Student: The target is a Crp/Fnr family transcriptional regulator from an unclassified Phyllobacteriaceae bacterium, with this sequence: MPDDFLSLFGDNAETIDLDAGQVLFQQGEPAKSFFIVKSGELQILNGNHVFETVGKGGIVGEMALIDGGPRSAMVRAVTSSRVIPLDEKRFLFMVQQTPHFALRVMKVMSGRLRAMNDRARAMPGTTAKATA

The starting design is a 78-residue minibinder: MDDDDEEMSIAQLKHLIKMLERLIKFWKKIYRFIKKKGKPGNAEYLEEIGGDLRDSKNFLKALKKKLKRLEAKEAAKQ

How does it sit on the target?

Tutor: Every structure here is predicted, and every verdict on binding is computed from those structures rather than measured. The binder lays two helices across a largely helical, hydrophobic surface. On the first, Met19, Leu23, Phe26 and Trp27 face target residues including Ile66, Phe91, Met106, Met109 and Leu113. The second runs along the target from Pro99 to Asn117. Each variant is compared with its parent, the best design so far.

Student: Would Asp52Leu, on the second helix, be preferred over the parent for engaging the target?

Tutor: No, neither is predicted to bind better, so the parent stays. Asp52 lies against the target's Met106 and forms a salt bridge with Lys107. Leucine touches both but cannot pair charges, so added nonpolar contact may offset the lost bridge.

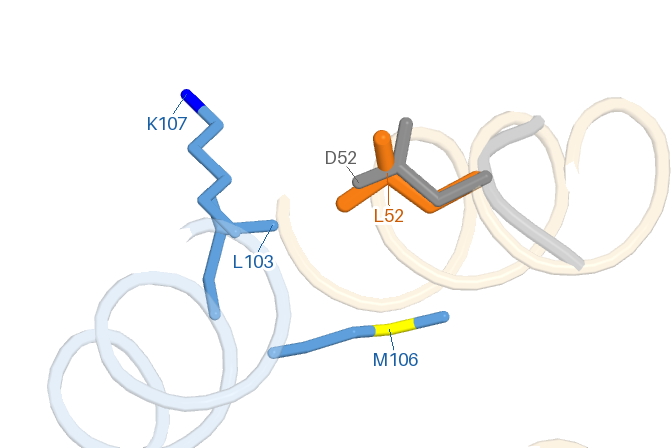
Asp52Leu beside Leu103, Met106 and Lys107, with the old side chain gray, the new one orange and target residues blue. Throughout, dashed lines are the polar contacts of just the one model drawn; the text counts only contacts that most of the models share.

Student: Does Asn42Tyr, on the same helix, leave binding unchanged?

Tutor: No, predicted binding goes down. Asn42 only grazes the target's Pro99, while tyrosine rests against it. That extra contact doesn't explain the decline.

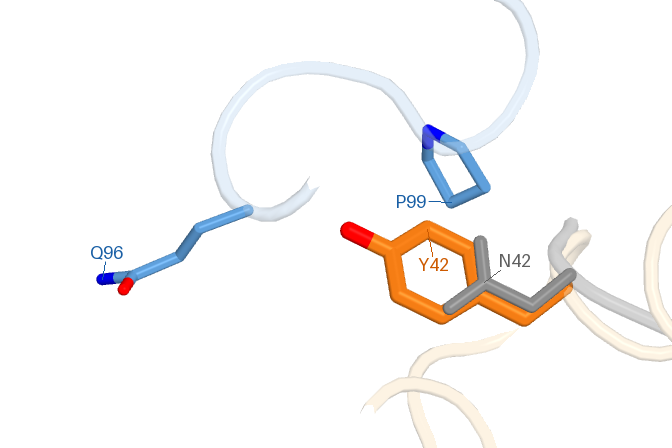
Asn42Tyr near the target's Gln96 and Pro99.

Student: Would Phe33Met/Lys37Arg/Leu63Phe help or hurt the interaction?

Tutor: Hurt, and badly, in the prediction. On the first helix, Met33 keeps phenylalanine's contacts with the target's Val95 and Gln96, but Arg37 only brushes Gln96, where lysine made firmer contact. On the second, Phe63 settles against the target's Asn117. Elsewhere, binder Ile30 loses Phe91 and binder Asp55 loses its backbone hydrogen bond to Arg114. The binder may sit differently, but no single substitution can be blamed.

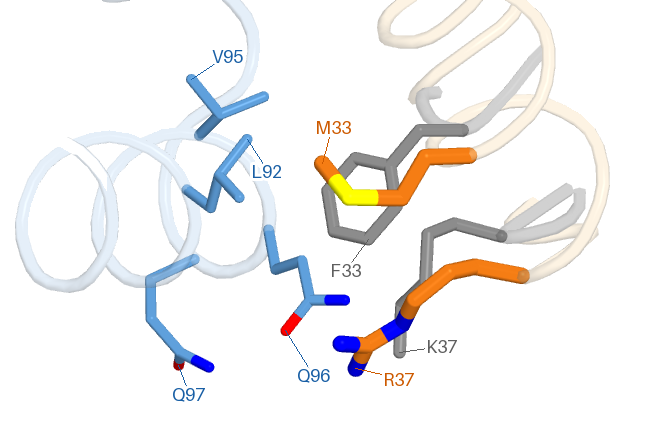
Phe33Met and Lys37Arg with the target's Leu92, Val95, Gln96 and Gln97.

Student: Does Asp3Leu/Met8Gln/Asp52Ile sacrifice binding strength?

Tutor: No, predicted strength is preserved, and the parent stands. In the binder's opening loop, Leu3 has no lasting contact and Gln8 gives up methionine's contact with the target's Ala120. Ile52 touches the target's Met106 and Lys107, as leucine does, while binder Glu48 takes over the salt bridge to Lys107.

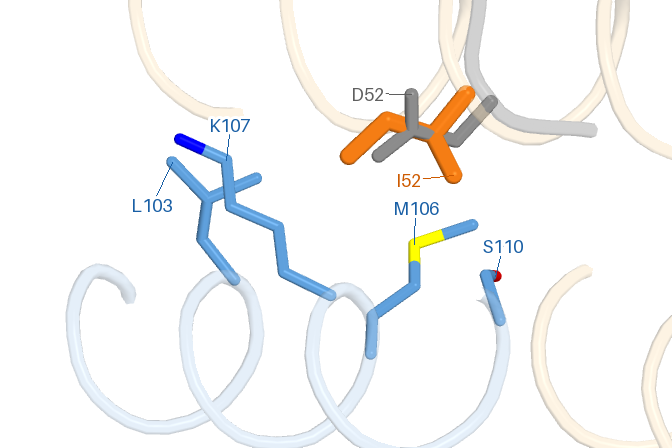
Asp52Ile among the target's Leu103, Met106, Lys107 and Ser110.

Student: How does Leu23Phe, in the middle of the first helix, stack up against the parent?

Tutor: Ahead of it in predicted binding, so this variant becomes the parent. Leucine meets the target's Met109, Ser110 and Leu113. Phenylalanine keeps those and reaches Met106 too, suggesting that the broad ring fills this hydrophobic patch more completely. Nearby, binder Leu16 gains the target's Met116, while binder Leu20 loses Leu113.

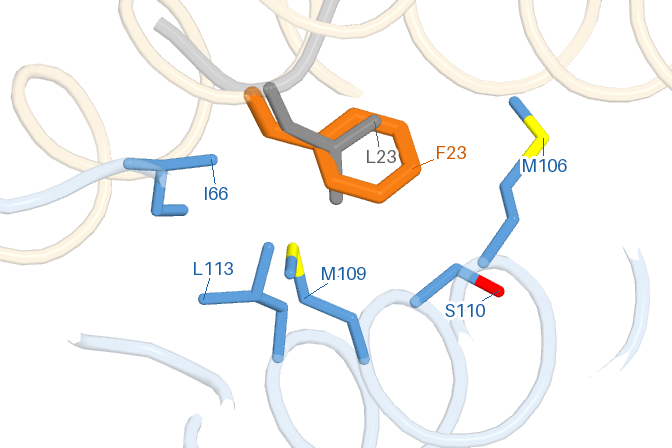
Leu23Phe with the target's Ile66, Met106, Met109, Ser110 and Leu113.

Student: True or false: relative to this parent, Phe26Trp/Tyr45Ser/Ser56Arg would favor binding.

Tutor: False; it is predicted to disfavor binding strongly. Trp26 meets the same target residues as phenylalanine: Leu65, Ile66 and Phe91. On the second helix, the small Ser45 keeps the target's Pro99 but loses His100, and Arg56 reaches Ser110 while bringing its positive charge close to the target's Arg114. Repulsion and lost packing are plausible causes, though neither is isolated.

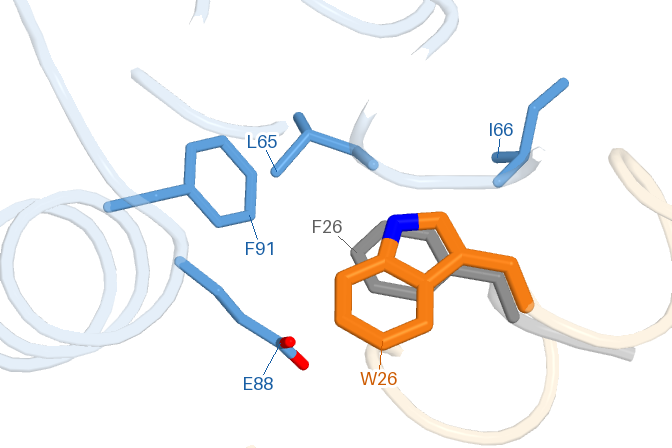
Phe26Trp beside the target's Leu65, Ile66, Glu88 and Phe91.

Student: Would Phe33Leu be preferred over the parent?

Tutor: No, the two are computed to bind about equally, and the parent remains. Leucine keeps the target's Gln96 but lets go of Val95, so an aromatic ring seems dispensable at this end of the first helix.

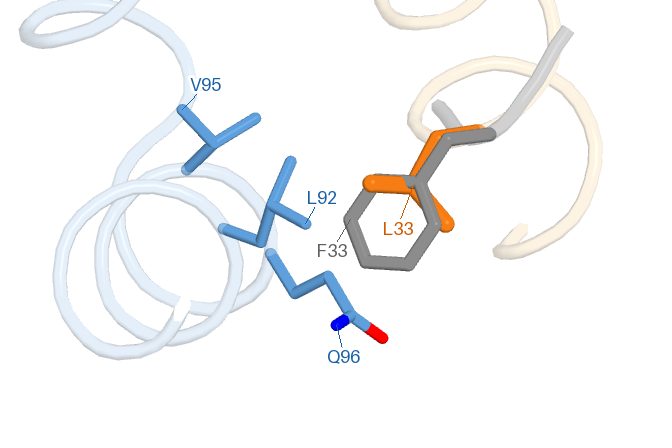
Phe33Leu near the target's Leu92, Val95 and Gln96.

Student: Does Lys37Tyr/Leu53Phe/Leu63Ser leave binding unchanged?

Tutor: No, modelled binding falls. Tyr37 touches the target's Gln96 as lysine does. On the second helix, Phe53 only skims the target's Met106, which leucine sits firmly against, and Ser63 loses a faint contact with Asn117. Poorer packing around Met106 could matter, but the substitutions cannot be separated.

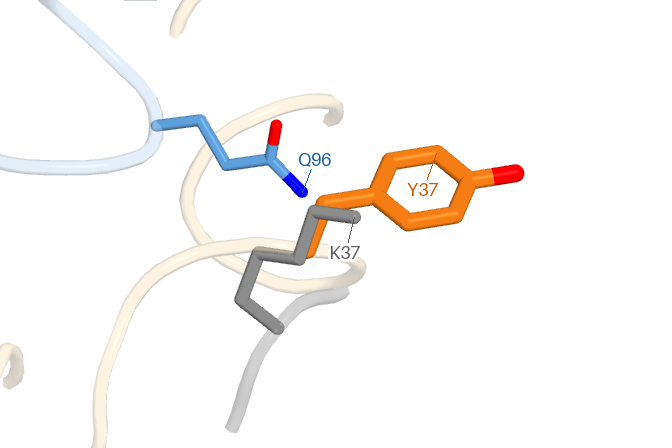
Lys37Tyr next to the target's Gln96.

Student: Would Ile30Met/Asn42Trp/Glu48Leu help or hurt?

Tutor: Neither, really, by the prediction, so it isn't kept. On the first helix, Met30 adds the target's Leu92 and Val95 to isoleucine's contact with Phe91. Trp42 lies against the target's Gln96 and Pro99, while Leu48 keeps Leu103 but forfeits the salt bridge to Lys107. Gains and losses may cancel.

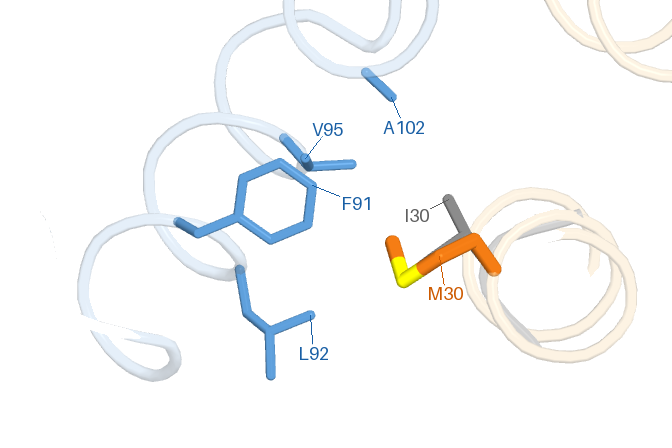
Ile30Met with the target's Phe91, Leu92, Val95 and Ala102.

Student: Does Met19Gln, on the first helix, sacrifice binding strength?

Tutor: No, strength is expected to hold, and the parent is retained. Methionine nestles against the target's Met63, Ile66 and Asp67, whereas the more polar glutamine makes only glancing contact with Ile66, Asp67 and Leu113. Methionine's snug packing apparently contributes little on balance.

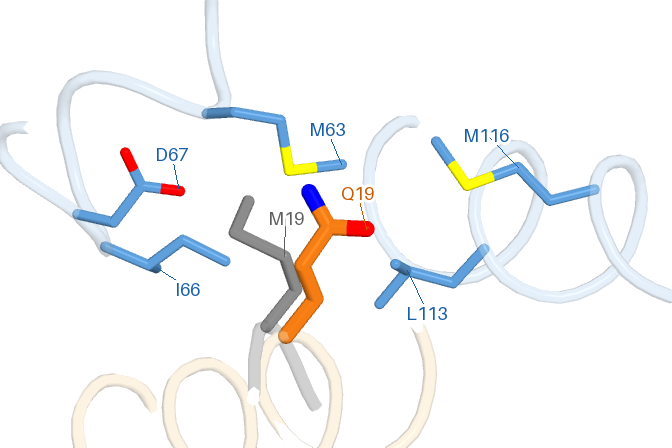
Met19Gln among the target's Met63, Ile66, Asp67, Leu113 and Met116.

Student: How does Gln12Arg/Arg22Glu/Phe23Leu compare with the parent?

Tutor: It falls behind in predicted binding. Arg12, early in the first helix, makes only faint contacts. Glu22 still touches the target's Ile66, but reversing the charge removes arginine's salt bridge with Asp67. Leu23 loses the target's Met106 and Ser110. Undoing the earlier gain at position 23 probably contributes, and the lost bridge may too.

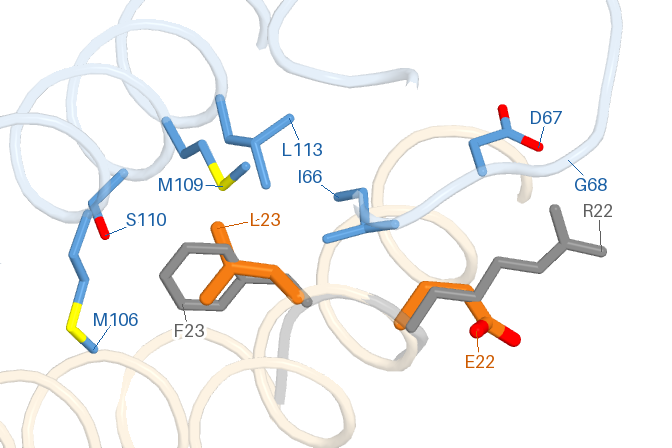
Phe23Leu and Arg22Glu with the target's Ile66, Asp67, Met106, Met109, Ser110 and Leu113.

Student: True or false: Ile34Val, late in the first helix, would favor binding.

Tutor: False; predicted binding is essentially unaffected, and isoleucine stays. Valine, one carbon smaller, keeps the target's Pro99 and loses Val95. As at position 33, giving up Val95 appears to cost little.

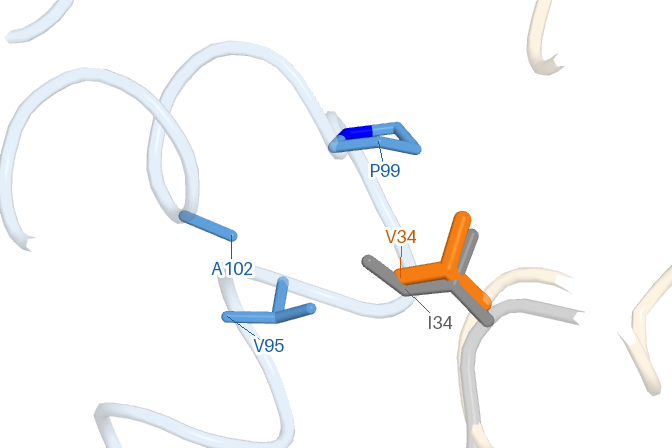
Ile34Val near the target's Val95, Pro99 and Ala102.

Student: Would Phe59Asn, on the second helix, be preferred over the parent?

Tutor: No, the parent is predicted to bind better. Phe59 lies against the target's Arg114 and Asn117, while the short, polar asparagine holds no stable contact. A flat ring suits an arginine's long chain and planar tip, so losing that packing is the likely cost.

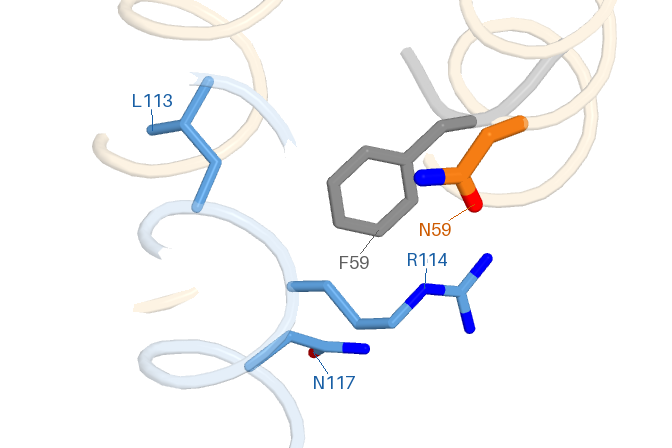
Phe59Asn beside the target's Leu113, Arg114 and Asn117.

Student: Does Phe23Met/Trp27Phe/Ile34Trp leave binding unchanged?

Tutor: No, computed binding drops sharply. Met23 trades the target's Met106 for Ile66. Trp27 spans the target's Phe91, Ala102, Val105, Met106 and Met109; the smaller phenylalanine keeps the two methionines and adds Ser110, but loses the rest. Trp34 gains Leu103 and a hydrogen bond to the backbone of the target's Val95, yet binder Asp52 and Leu53 both lose Met106. I infer a disrupted hydrophobic core, without knowing which substitution matters most.

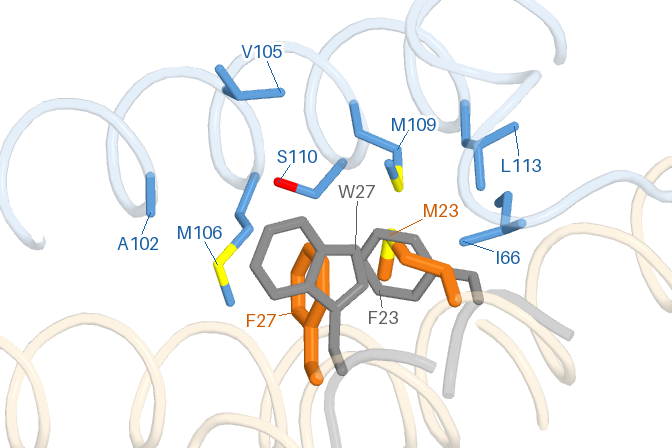
Phe23Met and Trp27Phe with the target's Ile66, Ala102, Val105, Met106, Met109, Ser110 and Leu113.

Student: Would Phe26Tyr help or hurt?

Tutor: Neither, in the model, so the parent is unchanged. The ring keeps the target's Leu65, Ile66 and Phe91, and the new hydroxyl donates a hydrogen bond to Glu88. Meanwhile binder Ile30 loses Phe91. That loss, or the cost of stripping water from polar groups, may offset the bond.

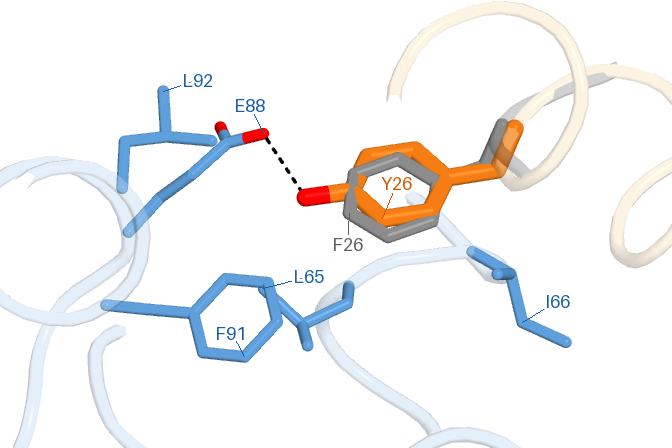
Phe26Tyr with the target's Leu65, Ile66, Glu88, Phe91 and Leu92.

Student: Does Met19Trp sacrifice binding strength?

Tutor: Yes, predicted strength suffers. Tryptophan keeps the target's Met63, but turns from Ile66 and Asp67 toward Leu113 and Met116. Since glutamine loosens the same contacts without penalty, the likelier problem is fitting a bulky, rigid ring here.

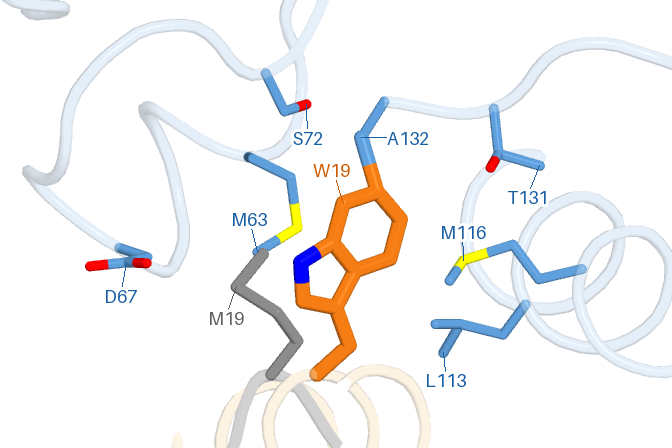
Met19Trp among the target's Met63, Asp67, Leu113 and Met116.

Student: How does Phe26Tyr/Tyr45Leu/Asp52Leu stack up against the parent?

Tutor: It comes out ahead in predicted binding and becomes the parent, with all three substitutions carried forward. Tyr26 again hydrogen-bonds to the target's Glu88. Leu45 keeps the target's Pro99 and His100 and adds Leu103, while Leu52 replaces a salt bridge with packing against Met106 and Lys107. The leucines may give the second helix a more continuous nonpolar face. Phe26Tyr is neutral alone, as is Asp52Leu in the starting design, but Tyr45Leu never appears alone, so the credit belongs to the combination.

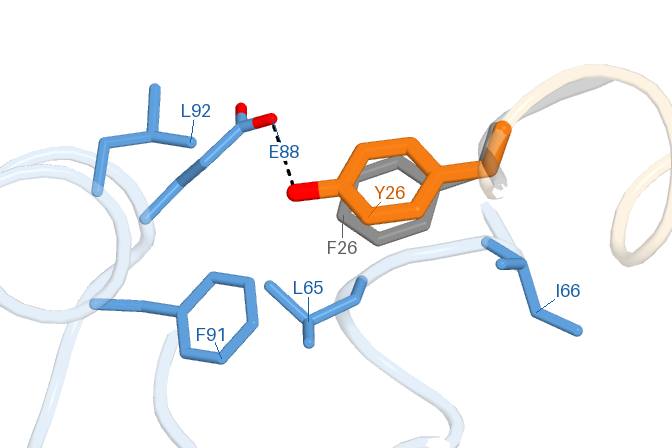
Phe26Tyr beside the target's Leu65, Ile66, Glu88, Phe91 and Leu92.

Student: True or false: relative to this parent, Asp5Trp/Lys29Ala/Glu48Asp would favor binding.

Tutor: False; modelled binding stays about the same, and the variant is set aside. Trp5, in the opening loop, finds the target's Arg121 and Pro124, where aspartate has no stable partner. Binder position 29 has no lasting target contact either way. The shorter Asp48 keeps the target's Leu103 but loses the bridge to Lys107.

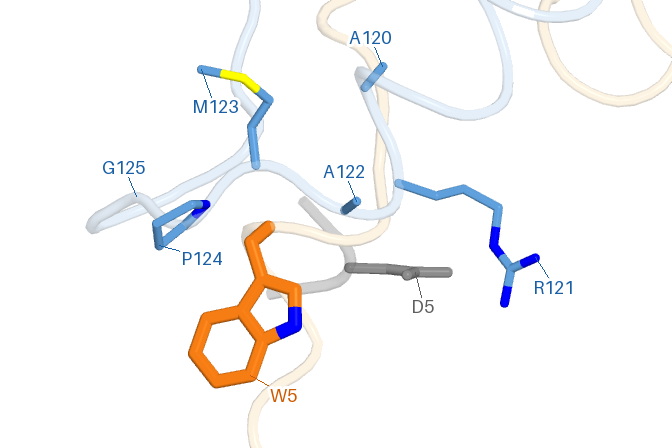
Asp5Trp near the target's Ala120, Arg121 and Pro124, with the old binder laid onto the new pose.

Student: Would Glu7Arg, in that same loop, be preferred over the parent?

Tutor: No, neither has a predicted edge, so the parent holds. Arginine reaches the target's Pro124, while glutamate has no persistent contact. A peripheral touch from a probably flexible loop seems to add little.

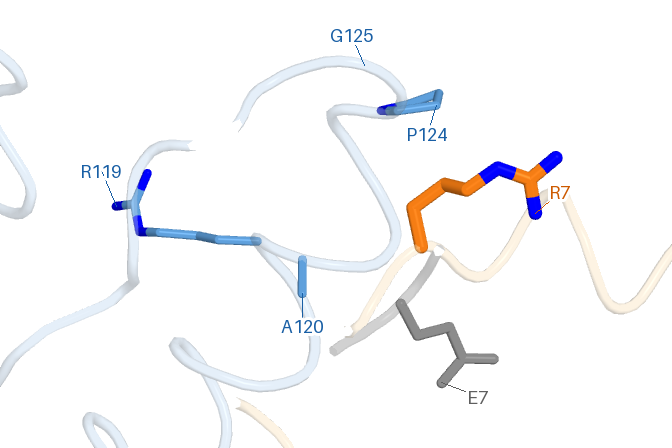
Glu7Arg near the target's Arg119, Ala120, Pro124 and Gly125.

Student: Which design is best overall?

Tutor: The one carrying Leu23Phe/Phe26Tyr/Tyr45Leu/Asp52Leu. It is predicted to bind better than the starting design, and its interface is modelled with confidence.

Its sequence is: MDDDDEEMSIAQLKHLIKMLERFIKYWKKIYRFIKKKGKPGNAELLEEIGGLLRDSKNFLKALKKKLKRLEAKEAAKQ

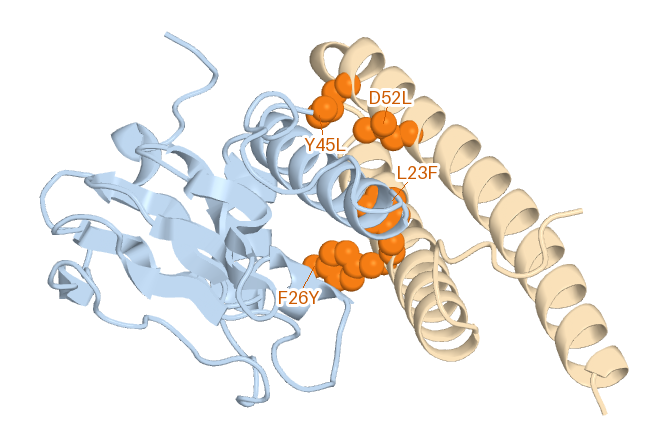
The whole final complex, with the target pale blue, the binder pale orange and side chains that differ from the start as orange spheres.

Student: So what does this target want from a binder?

Tutor: The predictions favor an aromatic core on the first helix: Phe23 over the target's Met106, Met109 and Leu113, Trp27 reaching from Phe91 to Met109, and phenylalanine or tyrosine at binder position 26 against Leu65, Ile66 and Phe91. On the second helix, they favor Phe59 against the target's Arg114 and Asn117, and nonpolar side chains along Pro99, Leu103 and Met106, with Leu45 and Leu52 succeeding in company with Tyr26. The best design also keeps salt bridges from Arg22 to the target's Asp67 and from Glu48 to Lys107, though the latter looks dispensable.

Binder positions 33 and 34 tolerate smaller hydrophobic residues, and 19 tolerates glutamine, while extra contacts from the opening loop bring no predicted gain. Single substitutions argue against tryptophan at 19, tyrosine at 42 and asparagine at 59. With less certainty, because the evidence comes from combined substitutions, the predictions also discourage shrinking Trp27, reversing the charge of Arg22 and placing a positive charge beside the target's Arg114.